# Nanobody variants against a HIT family hydrolase

The target was a HIT family diadenosine tetraphosphate hydrolase from Bacteroidota.

Target sequence: MSIFTKIINGEIPSYKILEDEKHLAFLDVRPLKEGHVLCVPKKENDYIFDLTDSELSDLMIFSKKVALALKKSISCNRIGVAVVGLEVPHTHVHLVPIDEIADLNFEQKRPEFSQEAFQNTAEKIRQNFDKK

Starting nanobody (VHH), numbered sequentially along the chain: EVQLVESGGRLVRTGGSLRLSCAASGFTSSIIANGWFRQAPGKEREVVAFIWKSTGITWHADFVKGRFTISRDNAKNTVYLQMNSLKPEDTAVYYCAAQDRGSTGRKELYWGQGTQVTVSS

Modelled complex:
């Protein structure tokens, strides 16, 4: 059972952004930038390219929805997207607010944020979804 | 293997304060996060607070925000829960947990034996 499955099941806490029947989005607690979000399928699968075409499509559509809200919430040039998967054996899509290529460098020194900062960021992003 | 020992649980009055400690021993270099959980009689175990070792980021449940604070002393491999403004509904067995990276790449939760906190009205 991966750490992300534990987060999905509520065993381990997270700063949740969006959840639907098959997916969860939450803040990365080792962020590259403010607003670094992870989008995961609830079905535990290690390698993203072992997903069915339908599962992969659904995950990317879910990730797009999150990215749109994130772009409205964080001042940035765009949302960078990456899939790596070497640390956690559970498919996850990184969404990172970026202004330059170096902002999407997983080897960079990570900024530190307080719990209050994480909570405020999550709230900003959540507020940019269900607007009709 | 990681072993966790909680201490500090006792009877306190409403409005009082208490500090719980959790000492980790054994293969502690693989710990990536620590948490405090609680279980009241007849209820499911619930997460109270969590701390990620590498970043120091904390998380606290809404029902304890502003009252409880998790912290970690890396030199002592010890995790603390400072509990202030205690209420009778905080009465529970409190469990320390450690999230391990695991030698197989799977992350496991290790649990202490628990320490009883009782808050009298």
């Amino acid at each position: 059972m991966s750490i992300f499955t534990k987060i999905i099941n509520g065993e381990i806490p997270s700063y949740k952004i969006l959840e639907d029947e098959k997916h969860l989005a939450f803040l990365d607690v080792r962020p590259l930038k403010e607003g670094h979000v992870l989008c995961v399928p609830k079905k535990e699968n290690d390698y993203i390219f072992d997903l069915t075409d339908s599962e992969l499509s659904d995950l990317m559509i879910f990730s797009k929805k999150v990215a749109l809200a994130l772009k409205k919430s964080i001042s940035c040039n765009r949302i960078g997207v990456a899939v790596v998967g070497l640390e956690v054996p559970h498919t996850h899509v990184h969404l990172v607010p970026i202004d330059e290529i170096a902002d999407l460098n997983f080897e960079q020194k990570r900024p530190e944020f307080s719990q209050e900062a994480f909570q405020n960021t999550a709230e900003k992003i959540r507020q940019n979804f269900d607007k009709k | 293997e990681v072993q966790l020992v909680e201490s500090g649980g006792r009877l306190v009055r409403t409005g009082g304060s208490l500090r719980l400690s959790c000492a980790a021993s054994g293969f502690t270099s693989s710990i990536i996060a620590n948490g405090w959980f609680r279980q009241a009689p007849g209820k499911e175990r619930e997460v109270v607070a969590f701390i990620w070792k590498s970043t120091g980021i904390t998380w606290h449940a809404d029902f304890v925000k502003g009252r409880f604070t998790i912290s970690r002393d890396n030199a002592k491999n010890t995790v603390y829960l400072q509990m202030n403004s205690l209420k009778p509904e905080d009465t529970a067995v409190y469990y320390c947990a450690a999230q391990d990276r695991g030698s197989t790449g799977r992350k496991e939760l290790y649990w202490g034996q628990g320490t009883q906190v009782t808050v009298s009205s």

All structures and changes in binding described here were predicted computationally, and none was measured at the bench.

## Round 1: T55->E/T58->V

The double replacement T55->E/T58->V, in the binder's CDR2, was evaluated for its effect on binding, and the prediction was unfavorable. Neither the starting design nor the variant could be placed reliably on the target, so contacts offered no explanation. The added charge at 55 and the lost hydroxyl at 58 could not be judged separately. The starting design remained the parent, the best design so far.

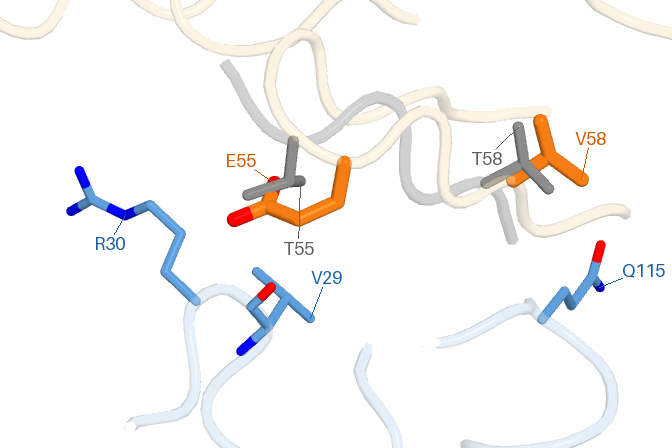
T55->E/T58->V near target V29, R30 and Q115, with old side chains in gray, new ones in orange and target residues in blue. Throughout, dashed lines are the polar contacts of just the one model drawn; the text follows the consensus of the predictions, so the two can differ.

## Round 2: T58->Y

With T58->Y, predicted binding dropped. The replacement put a large aromatic ring in place of a small, branched side chain in CDR2. The binding geometry was uncertain both before and after, so the drop could not be traced to any interaction. The parent was kept.

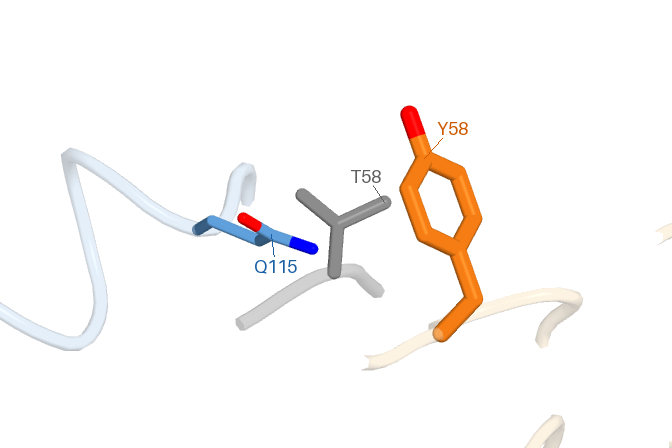
T58->Y beside target Q115.

## Round 3: T58->N

T58->N appeared to impair modelled binding. Asparagine kept the position small and polar while exchanging a hydroxyl for an amide, but there was again no dependable complex from which to read a cause. Threonine stayed.

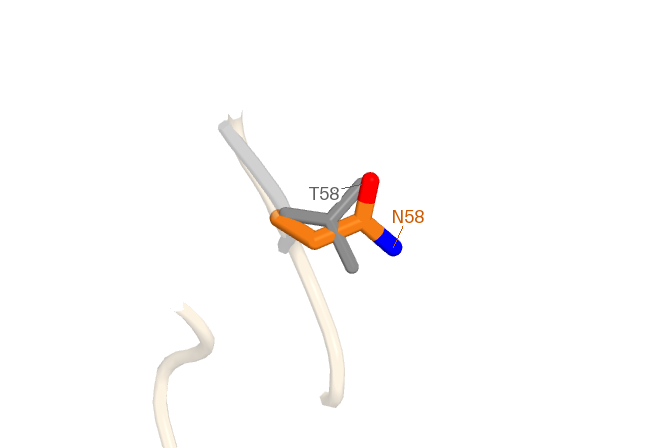
T58->N with the old binder laid onto the new pose and no target residue close enough to draw.

## Round 4: K107->G

For K107->G, in CDR3, the predicted outcome was a large gain of affinity. The binder now took up a well-defined position, with G107 just grazing target I3 and K6 on a helix.

Such light contact suggested that the benefit came mostly from removing the lysine. A long, positive side chain could have crowded the helix or been repelled by target K6, and glycine may also have let the loop bend in a way that other residues resist. This variant became the parent.

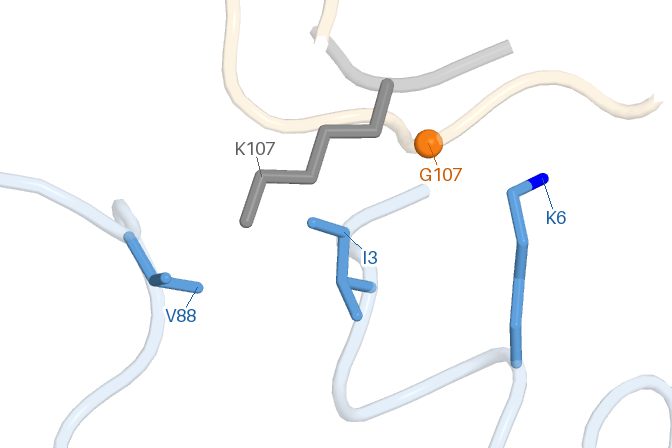
K107->G with target I3, K6 and V88.

## Round 5: S54->W/L109->D

S54->W/L109->D was assessed next, and the computed effect on binding was strongly unfavorable. In the parent, S54 of CDR2 only brushed target R30, while L109 of CDR3 rested against target I12. The variant had no reliable placement.

Aspartate would have put a charge against a hydrophobic side chain, and tryptophan may have been too bulky for the space beside target R30. Either replacement, or both, could have caused the loss. Neither was carried forward.

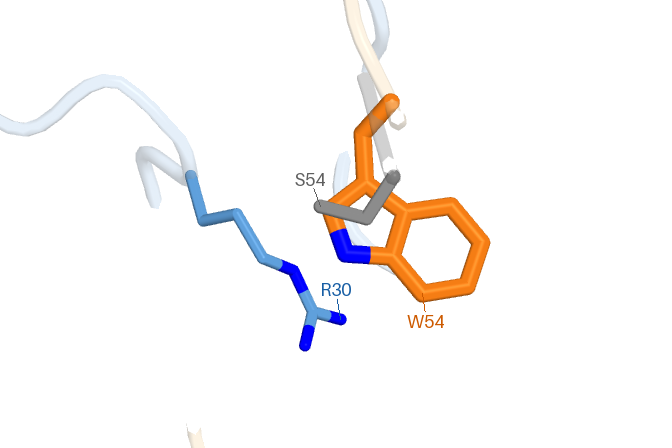
The S54->W replacement beside target R30.

## Round 6: T58->Y

When T58->Y was made in the parent carrying G107, predicted binding rose. T58 had formed a backbone hydrogen bond to target Y15 and another hydrogen bond to target Q115. Y58 bonded to both through its backbone and also lay against Q115, which sits in a helix. Nearby, binder I57 lost its packing with target V29.

The broad ring probably offered Q115 a surface that threonine could not. The same replacement had been unfavorable in round 2, which suggested that it helped only once the binder could settle onto this site. Y58 joined G107 in the parent.

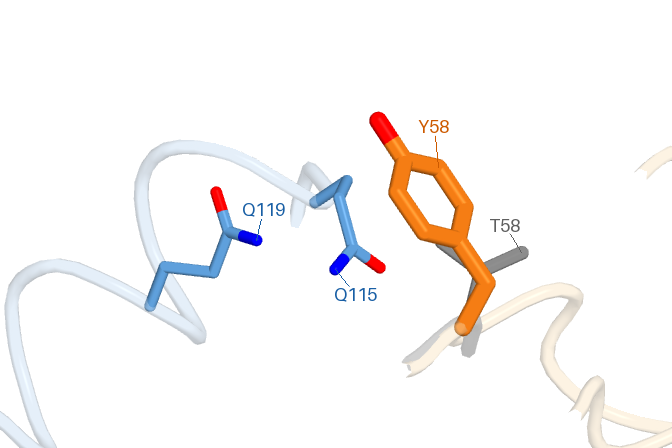
T58->Y with target Q115 and Q119.

## Round 7: R106->K

R106->K, in CDR3, appeared to have essentially no effect on predicted binding. The arginine's salt bridge to target E44 was lost, and K106 instead made a backbone hydrogen bond to target K6. Binder E108 also gained a salt bridge with that target lysine.

The replacement preserved the positive charge, and the new polar contacts may have roughly offset the old one. The parent retained R106.

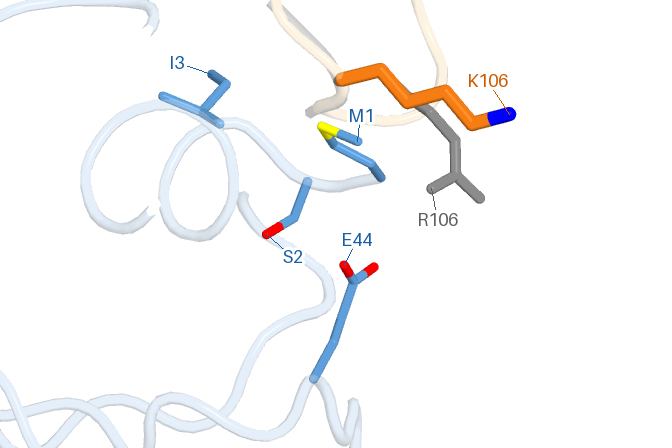
R106->K with target M1, S2, I3 and E44.

## Round 8: Y58->W/W59->H

For Y58->W/W59->H, the prediction was a large loss of affinity. In the parent's CDR2, Y58 had engaged target Y15 and Q115, and W59 had packed against target P13 and Y15. After the replacements, the binder's position became uncertain.

Histidine is smaller and more polar than tryptophan and would probably have covered the proline and tyrosine rings less well. The larger ring system at 58 might also have fitted poorly, and the two effects could not be separated. The parent was unchanged.

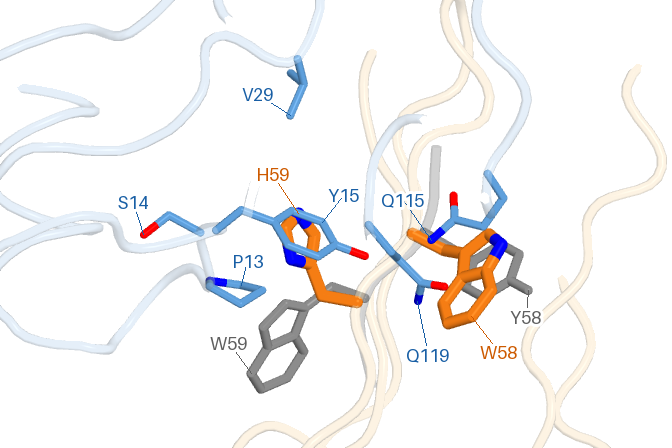
Y58->W/W59->H laid onto the earlier design's pose, with target P13, S14, Y15, V29, Q115 and Q119.

## Round 9: T104->V/G105->F

The CDR3 pair T104->V/G105->F was evaluated, and the predicted effect on binding was favorable. T104 had made glancing contact with target E87 and P89, and V104 remained similarly peripheral, near target I3, E87 and V88. G105 had skimmed target S2, I3, E87, V88 and P89, whereas F105 packed against P89. Binder G107 also gained a backbone hydrogen bond to target K6.

Aromatic rings pair well with proline, making F105 a plausible contributor. Neither replacement was tried alone, however, so the credit belonged to the pair. Both entered the parent.

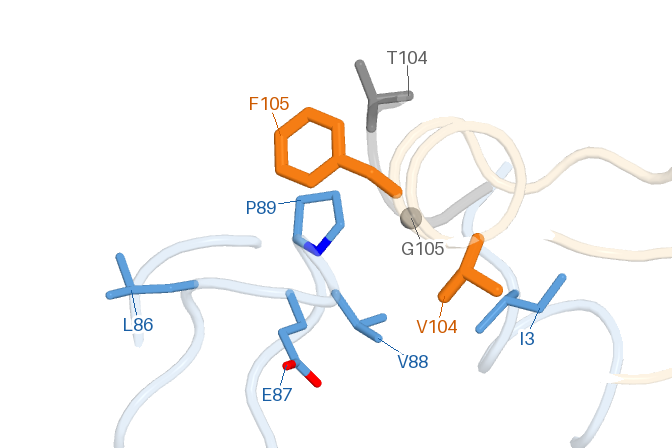
T104->V/G105->F with target I3, L86, E87, V88 and P89.

## Round 10: Y58->G

Given Y58->G, modelled binding fell sharply. Glycine preserved the backbone hydrogen bonds to target Y15 and Q115 but had no side chain to lay against Q115. New packing of binder W52 against target P13, and of binder I57 against target Y15, did not make up the difference.

The backbone bonds alone therefore seemed insufficient. The ring's packing probably mattered, and glycine may also have loosened this stretch of CDR2. Y58 was retained.

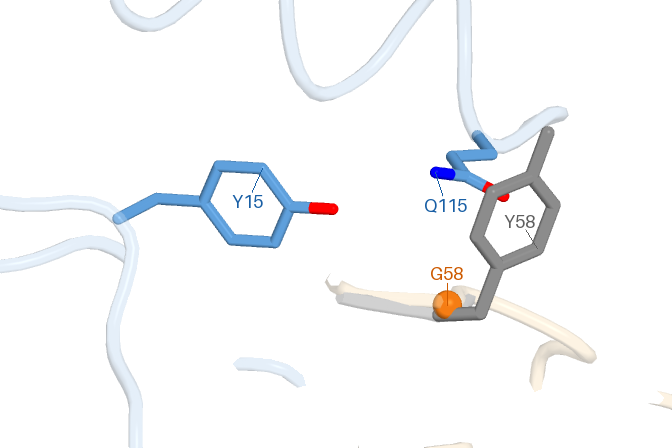
Y58->G with target Y15 and Q115.

## Round 11: Y58->N

Y58->N appeared to impair predicted binding severely. Where the parent had held target Y15 and Q115 through Y58, the variant gave no trustworthy arrangement. Asparagine can in principle hydrogen bond with glutamine, but its short polar side chain was probably a poor substitute for the face of a ring. The parent stood.

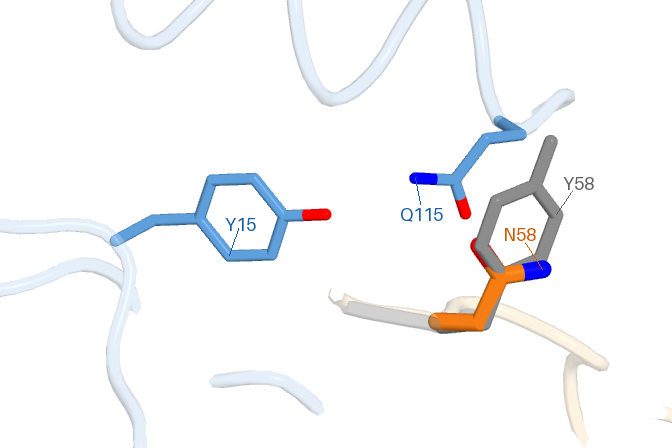
Y58->N laid onto the earlier design's pose, with target Y15 and Q115.

## Round 12: G107->K

For G107->K, which restored the starting residue, the computed outcome was a large loss of affinity. G107 had made a backbone hydrogen bond to target K6, and with lysine the complex was no longer well defined.

This mirrored round 4, even with Y58, V104 and F105 present. Lysine seemed incompatible with the close approach of CDR3 to the target's N-terminal helix. Glycine stayed.

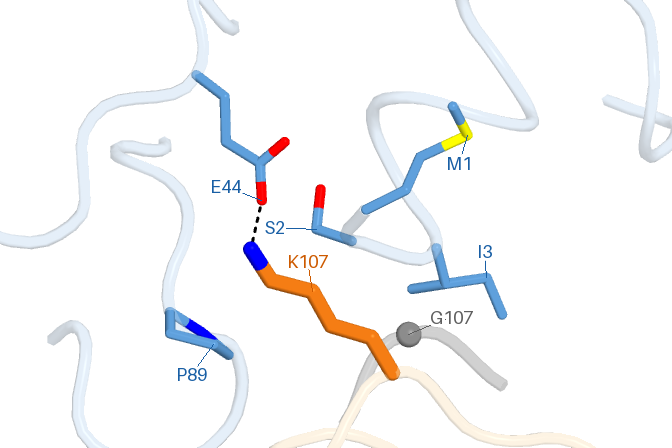
G107->K with target M1, S2, I3, E44 and P89.

## Round 13: Y58->M

Y58->M was examined for its effect on binding, and the prediction was unfavorable. Methionine still packed against target Q115 and kept the backbone hydrogen bond to target Y15, but lost the one to Q115. As in round 10, binder W52 and I57 gained packing with target P13 and Y15, respectively.

The loss was milder than with glycine or asparagine. A long, nonpolar side chain may have supplied part of the ring's surface, though without its flatness or rigidity. The parent kept tyrosine.

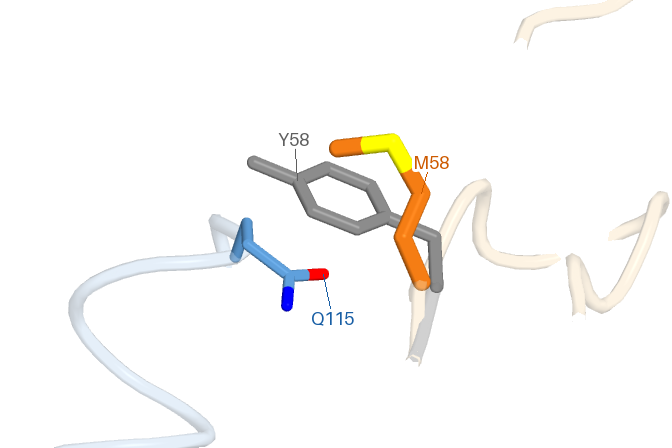
Y58->M beside target Q115.

## Round 14: F105->N/R106->W

With F105->N/R106->W in CDR3, expected binding dropped steeply. In the parent, F105 had sat against target P89, while R106 by then made only marginal contact with target M1. The variant could not be positioned with confidence.

Asparagine removed the proline's aromatic partner, and tryptophan replaced a flexible, charged side chain with a rigid, bulky one. Either could have disturbed the loop, and neither was adopted.

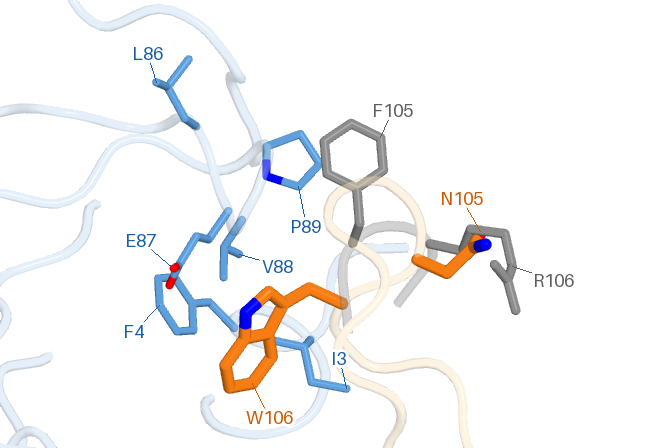
F105->N/R106->W laid onto the earlier design's pose, with target I3, F4, L86, E87, V88 and P89.

## Round 15: G107->R

G107->R appeared to weaken predicted binding greatly. The parent's backbone had bonded to target K6 at this position, whereas the arginine variant had no dependable binding geometry.

Arginine thus behaved like lysine. Because both are long and positively charged, the results could not distinguish crowding from charge repulsion or from a need for glycine's backbone freedom. The parent was kept.

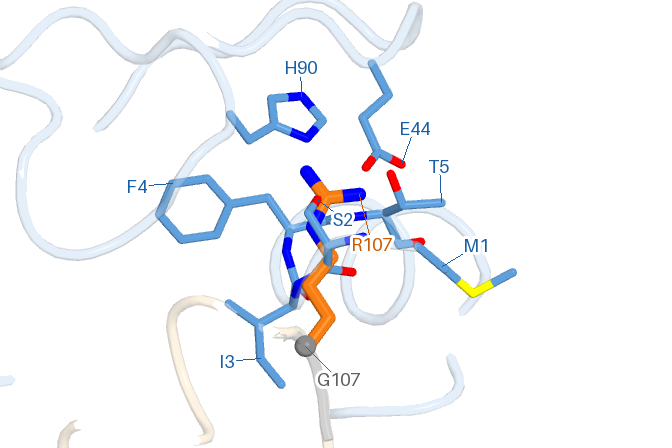
G107->R laid onto the earlier design's pose, with target M1, S2, I3, F4, T5, E44 and H90.

## The best design

The best design was the round 9 variant, which carried T58->Y/T104->V/G105->F/K107->G relative to the start. It was predicted to bind far better than the starting nanobody, and its interface was modelled with confidence.

Final sequence: EVQLVESGGRLVRTGGSLRLSCAASGFTSSIIANGWFRQAPGKEREVVAFIWKSTGIYWHADFVKGRFTISRDNAKNTVYLQMNSLKPEDTAVYYCAAQDRGSVFRGELYWGQGTQVTVSS

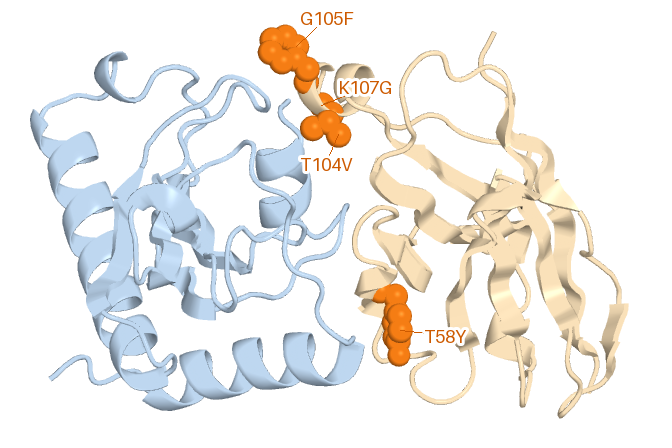
The whole final complex, with the target in pale blue, the binder in pale orange and the side chains that differ from the start as orange spheres.

## What this target wants from a binder

The predictions favored aromatic and other hydrophobic side chains over the target loop bearing I12, P13 and Y15. On the binder, framework V47 met target P13, F50 covered I12 and P13, W59 covered P13 and Y15, and L109 lay against I12. CDR2 extended this surface, with W52 against target V29, T55 hydrogen bonded to the V29 backbone, and I57 against target F118. None of these binder positions was varied alone, so their roles were inferred mainly from the modelled contacts.

The clearest predicted preferences were glycine at binder position 107, whose backbone bonded to target K6, and, once that glycine was present, tyrosine at 58, which combined backbone bonds to target Y15 and Q115 with packing against Q115. Binder V104 and F105 were favored as a pair, with the ring against target P89. Position 106 accepted arginine or lysine about equally in the parent tested.

The predictions argued against lysine or arginine at 107, and against trading Y58 for glycine, asparagine or, less severely, methionine. They also disfavored the paired replacements that put more polar residues at W59, F105 or L109, although each of those pairs introduced a tryptophan elsewhere that may have shared the blame.